Researcher: The target is a DUF7674 family protein from Lactococcus taiwanensis: MINYDNANYVLINKFPKMREIYLEDEDYYEDLPYLFYESEFTPYIMKLIDTNSITQLKEVFEFIEKLLEMGDERLRTLVGVSVVESLFFENKFMENFEELSKLMGKHTLMEFHQCTDFKNRIENEQKK

The starting nanobody, numbered sequentially along its chain, is: EVQLVESGGGLVQAGGSLRLSCVASGITSSLVFVAWYRQPPGNERDWVATIVKDDTYYADSVKGRFTVSRDNAKNTLYLQMNSLEPEDTATYYCWDLVKQIWGQGTLVTVSS

Modeller: Every structure and effect here is a computed prediction, and none has been confirmed by experiment.

Researcher: What do A35G in the binder's CDR1 and V52A in its CDR2 do together?

Modeller: They are expected to make little difference, so the starting design remains the baseline. Shrinking both side chains gives up A35's faint contact with target H113 and V52's packing against target K106, leaving A52 grazing target M110. Binder Y37 loses its hydrogen bond to H113, but binder T50 forms one, which may compensate.

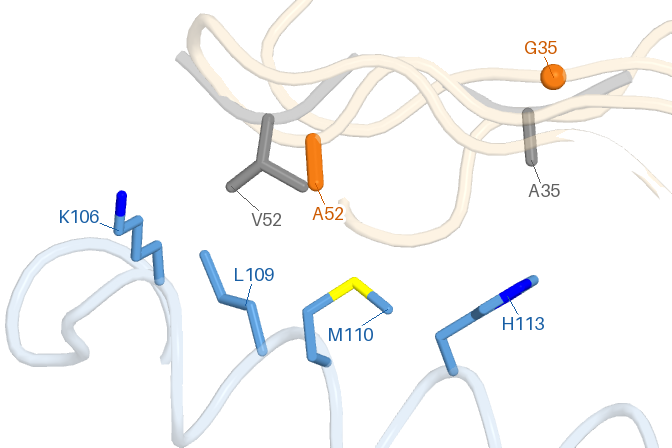
A35G and V52A near target K106, L109, M110 and H113, with old side chains gray, new ones orange and target residues blue. Here and below, any dashes link polar atoms that lie close in one sampled model; the description keeps to bonds found in a majority of the models.

Researcher: What about K99H, in CDR3?

Modeller: No real change is expected. Binder K99 lies against target E98 and forms a salt bridge with it. Histidine offers a hydrogen bond instead, which seems to serve about as well. The baseline keeps lysine.

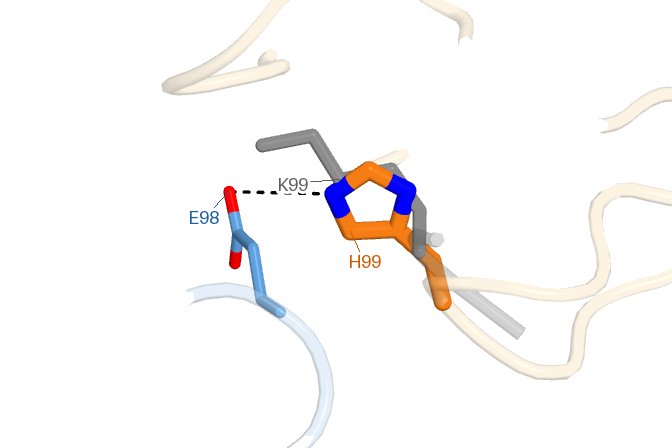
K99H beside target E98.

Researcher: And K99N at the same position?

Modeller: This too is expected to be neutral, and it is not kept. The short, uncharged asparagine hardly reaches target E98, while binder E44 gains a salt bridge with target K128. Either that offsets the loss, or the bridge to E98 contributes little.

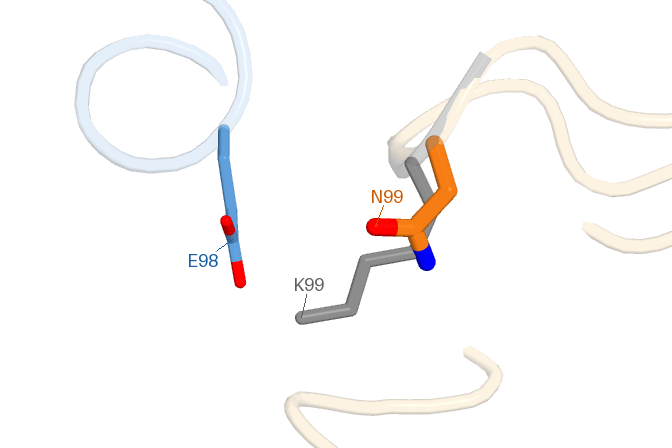
K99N with target E98.

Researcher: How does V98N, next door, fare?

Modeller: It is expected to hurt, so valine stays. Binder V98 rests against target E98, and with asparagine the complex can no longer be placed reliably. Perhaps a nonpolar side chain suits this spot better than an amide, which is costly to pull out of water.

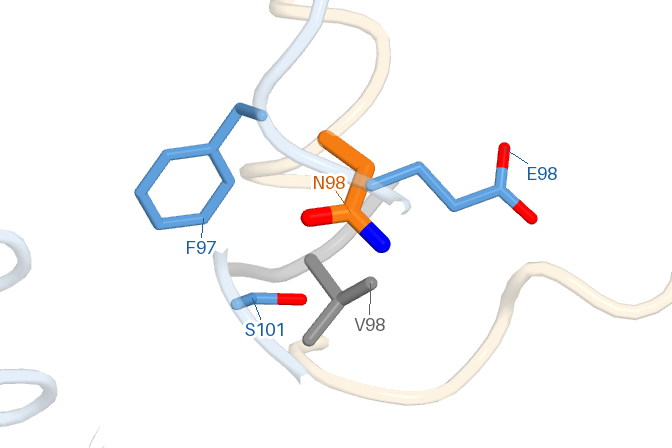
V98N near target F97, E98 and S101.

Researcher: What happens with A35S in CDR1?

Modeller: The expected effect is negligible, and the baseline stands. Where alanine only brushes target H113, serine's hydroxyl makes a hydrogen bond to it. However, binder Y37 stops packing against H113, and binder L97 against target L109. A new hydrogen bond need not bring a net gain.

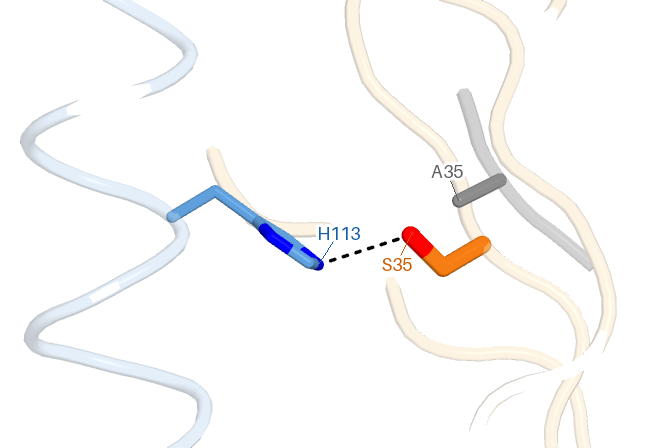
A35S beside target H113.

Researcher: What of V52T with Y57T, both in CDR2?

Modeller: The pair is expected to hurt and is dropped. In the baseline, binder V52 leans on target K106 and binder Y57 just reaches it. The threonines offer less nonpolar surface, but the modelled arrangement is too uncertain to read, and neither edit can be singled out.

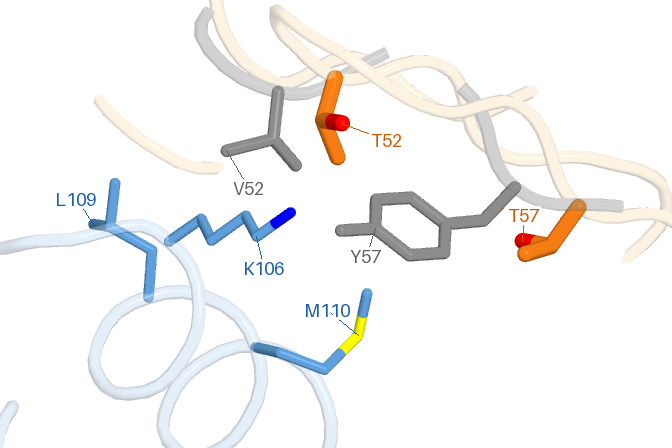
V52T and Y57T near target K106, L109 and M110.

Researcher: What does Q100F do in CDR3?

Modeller: It is expected neither to help nor to hurt, so glutamine stays. Binder Q100 touches target M94, and the phenyl ring extends that contact to target F97, a natural hydrophobic partner. Yet binder L97 loses F97 and other contacts shuffle, so the ring may be replacing packing more than adding it.

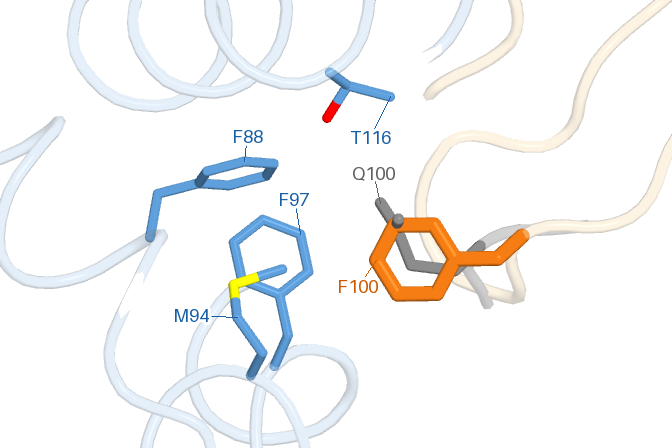
Q100F among target F88, M94, F97 and T116.

Researcher: And F33W, in CDR1?

Modeller: Tryptophan is expected to hurt and is not adopted. Binder F33 sits against target L109, M110 and H113, whereas the edited design has no dependable placement. A plausible reading is that the fused rings are too bulky for this part of the helix.

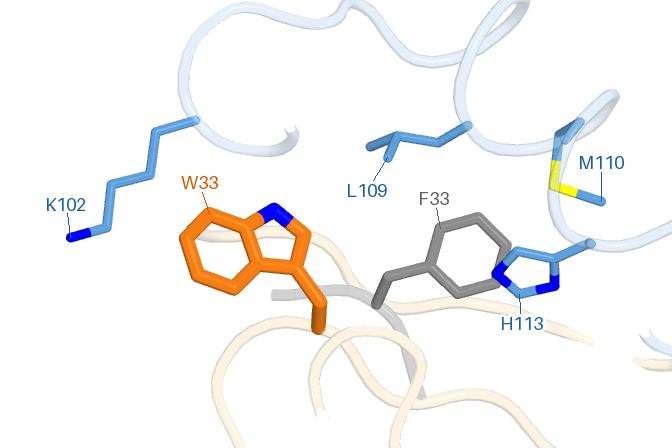
F33W near target K102, L109, M110 and H113.

Researcher: How does Y57V in CDR2 compare?

Modeller: It is expected to come out about level, leaving the baseline unchanged. Binder Y57 has only a glancing contact with target K106, and valine makes no lasting contact at all. In this design the tyrosine apparently contributes little.

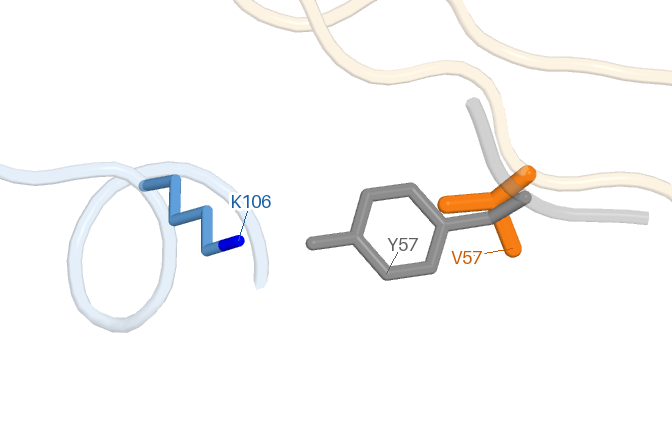
Y57V with target K106.

Researcher: What about Q100K in CDR3?

Modeller: That edit is expected to hurt, and it is set aside. Glutamine's contact with target M94 gives way to an uncertain binding arrangement. Since both glutamine and phenylalanine are tolerated, the likely trouble is a positive charge beside the hydrophobic M94 and F97.

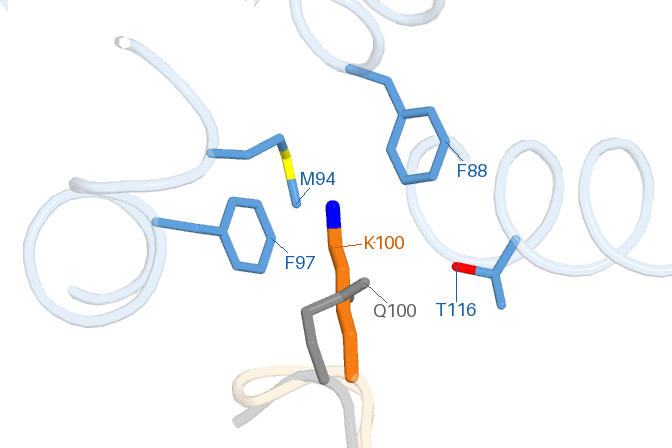
Q100K laid onto the earlier design's pose, with target F88, M94, F97 and T116.

Researcher: What comes of K53F in CDR2?

Modeller: It is expected to help, and this design becomes the baseline. Binder K53 donates a hydrogen bond to the backbone of target M104. Phenylalanine gives that up and settles against target K106 and L109. The ring probably benefits from covering leucine and the hydrocarbon stem of lysine, and the edit also removes a positive charge near K106. Binder Y57 now reaches target M110 as well.

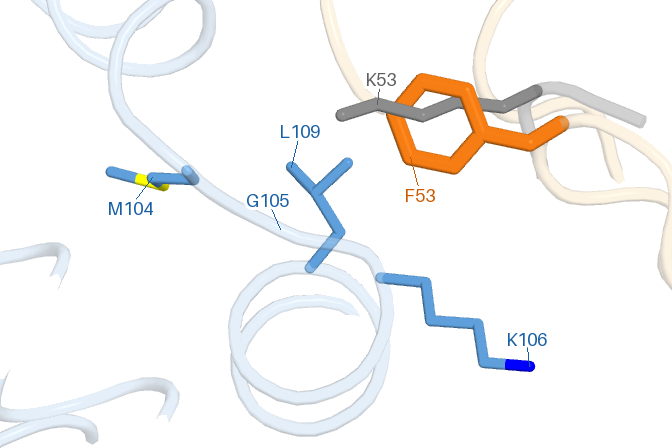
K53F beside target M104, G105, K106 and L109.

Researcher: With F53 in place, what does Y57R do?

Modeller: Arginine is expected to hurt, so tyrosine stays. The ring of binder Y57 lies against target M110, and without it the model finds no trustworthy fit. Losing that contact while bringing a positive charge near target K106 could explain the result.

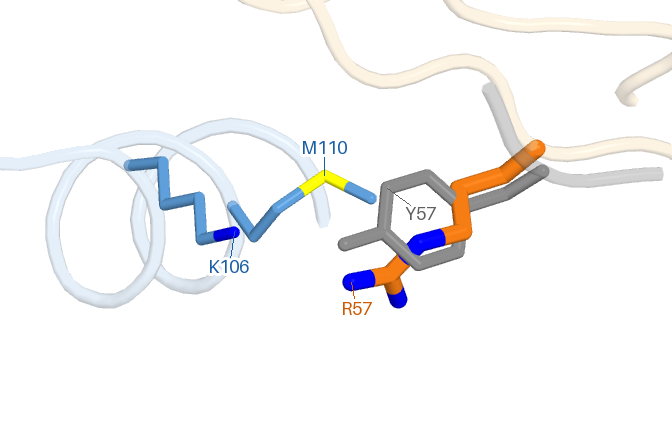
Y57R near target K106 and M110.

Researcher: What about A35H in CDR1 combined with D55Y in CDR2?

Modeller: Together they are expected to hurt badly, and both are discarded. Binder A35 lies just within reach of target H113, while binder D55 nestles against target K106 and forms a salt bridge. The new complex is too uncertain to interpret. Histidine may crowd a site that accepts glycine, alanine and serine, and tyrosine removes the charge pairing, but their shares cannot be separated.

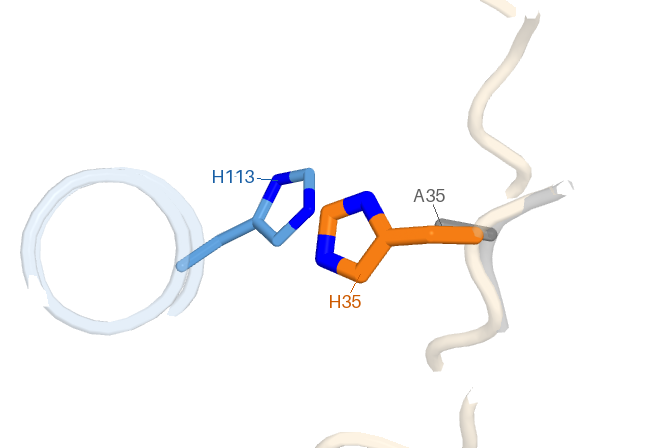
A35H laid onto the earlier design's pose, beside target H113.

Researcher: How does F33K in CDR1 turn out?

Modeller: It is expected to hurt a great deal, and the baseline is unchanged. The ring that covers target L109, M110 and H113 is gone, and no reliable placement emerges. A flexible, charged chain is presumably a poor substitute on this largely nonpolar patch.

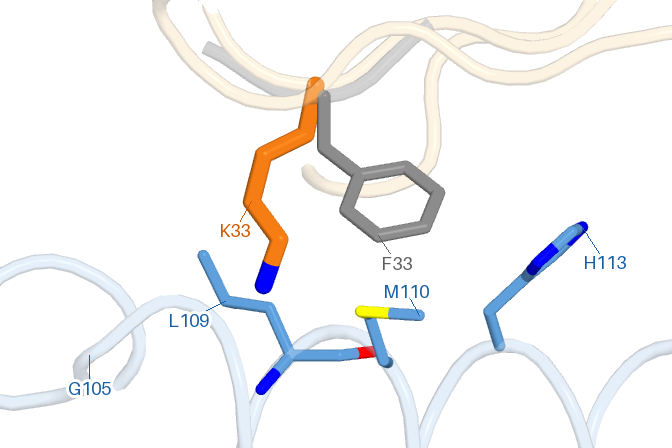
F33K near target G105, L109, M110 and H113.

Researcher: And D55G with Y57F, both in CDR2?

Modeller: This combination is expected to hurt and is not carried forward. Glycine loses binder D55's packing and salt bridge with target K106, while F57 keeps the tyrosine's contact with target M110. That makes the lost aspartate the likelier cause, though tyrosine's missing hydroxyl could also matter.

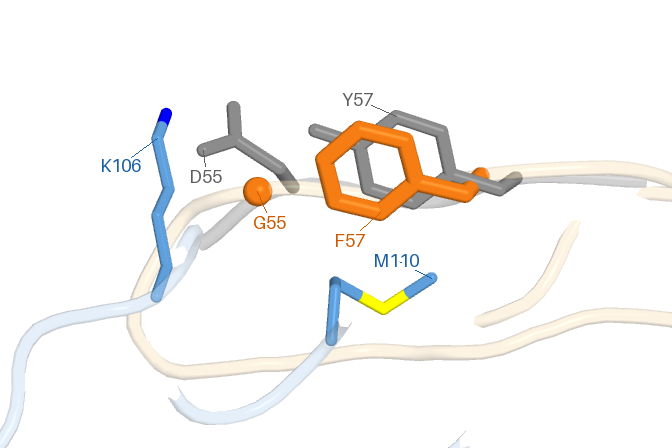
D55G and Y57F with target K106 and M110.

Researcher: What do S29D in CDR1 and K99R in CDR3 do?

Modeller: They are expected to help, and both join F53 in the baseline. Binder S29 has no consistent partner, but aspartate forms a salt bridge with target K102, despite sitting near the like-charged target E98. R99 retains lysine's packing and salt bridge with E98. Matching charges on both residues is a plausible benefit, but neither edit is isolated, so the credit belongs to the pair.

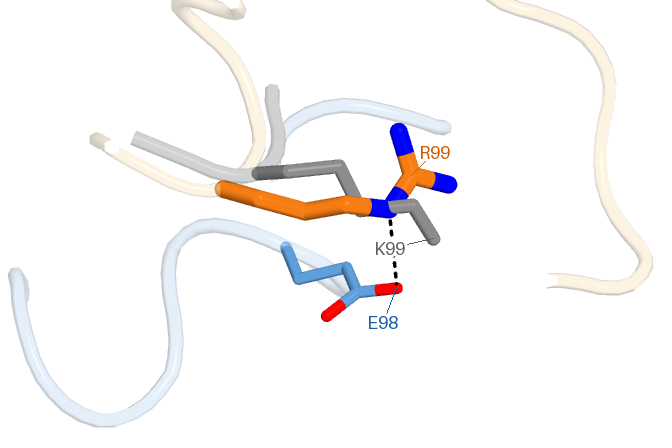
K99R beside target E98.

Researcher: What is the effect of L97N in CDR3?

Modeller: The expectation is that it hurts, so leucine remains. In this baseline, binder L97 fits against target L109 and H113. Asparagine instead touches target T116 and makes a hydrogen bond to it, while binder Y37 loses its bond to H113 and binder F33 loses target M110. The new polar contact apparently cannot repay the lost hydrophobic packing, even with other contacts forming nearby.

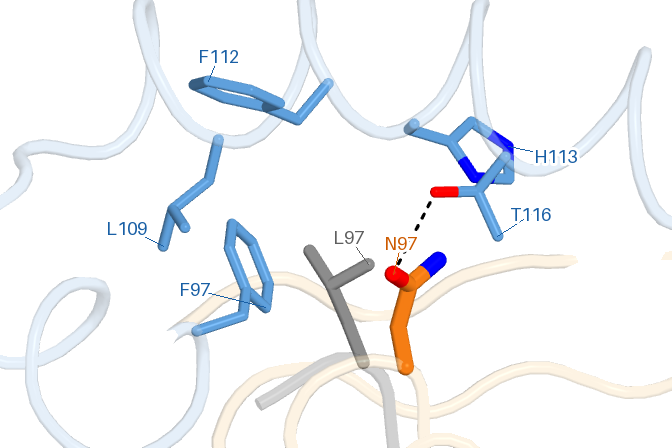
L97N among target F97, L109, F112, H113 and T116.

Researcher: What about Y57P in CDR2?

Modeller: Proline is expected to hurt and is left out. It only skims target M110, which tyrosine covers, although binder V52 picks up contact there. Proline also restricts the backbone and cannot donate a backbone hydrogen bond. Given that valine is tolerated before K53F, the ring may matter mainly once it reaches M110.

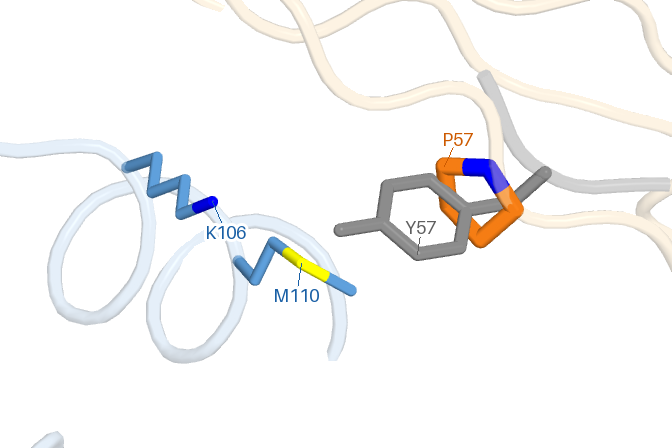
Y57P near target K106 and M110.

Researcher: And F33Y in CDR1?

Modeller: This edit is expected to help greatly, and it enters the baseline. Tyrosine keeps phenylalanine's packing against target L109, M110 and H113, and adds a hydrogen bond to H113. Binder Y57 also gains a hydrogen bond to target K106, binder W95 meets H113, and binder L97 shifts from H113 to target F112. Alongside the tryptophan and lysine results, this suggests that the site favors a single aromatic ring, with room for a hydroxyl.

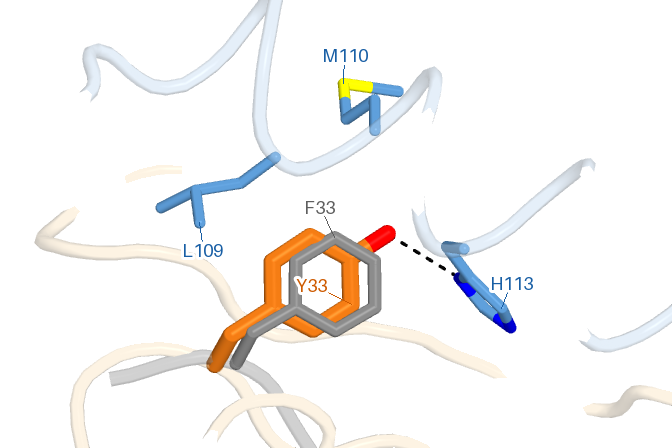
F33Y beside target L109, M110 and H113.

Researcher: Which design is best overall?

Modeller: The one carrying S29D, F33Y, K53F and K99R is predicted to bind far better than the start, with a confidently modelled interface. Its sequence is: EVQLVESGGGLVQAGGSLRLSCVASGITDSLVYVAWYRQPPGNERDWVATIVFDDTYYADSVKGRFTVSRDNAKNTLYLQMNSLEPEDTATYYCWDLVRQIWGQGTLVTVSS

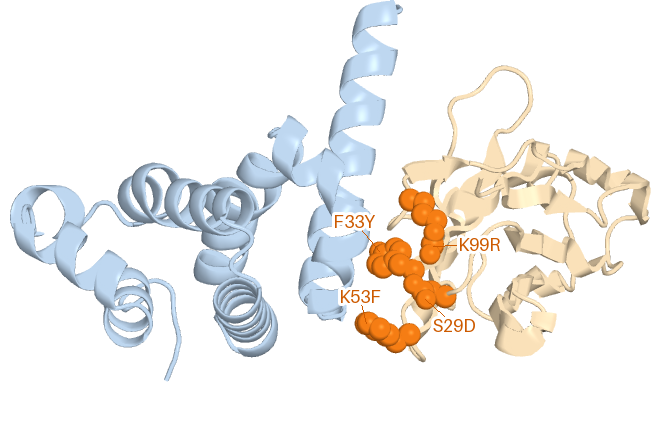
The whole final complex, with the target pale blue, the binder pale orange and side chains that differ from the start as orange spheres.

Researcher: What does this target want from a binder?

Modeller: The predictions favor hydrophobic and aromatic cover over the helical surface around target L109, M110 and H113. On the binder, that means tyrosine at 33, which both packs and hydrogen bonds, phenylalanine at 53, leucine at 97 and, with F53 present, tyrosine at 57. Valine at 98 sits against target E98 and S101. Binder Y37 and W95 complete the contact around target H113, T116 and D117, though neither is tested by an edit.

Around that core, the predictions favor complementary charges: binder D55 for target K106, D29 for K102 and R99 for E98. The evidence for these comes from paired edits, and position 99 also tolerates uncharged residues. Small side chains are accepted at binder 35, and glutamine or phenylalanine at 100.

The predictions argue against tryptophan or lysine at binder 33, asparagine at 97 or 98, lysine at 100, and arginine or proline at 57. They also disfavor both pairs that remove D55, and threonines at 52 and 57 together. Across these designs, an added hydrogen bond looks most useful when the surrounding hydrophobic packing is preserved.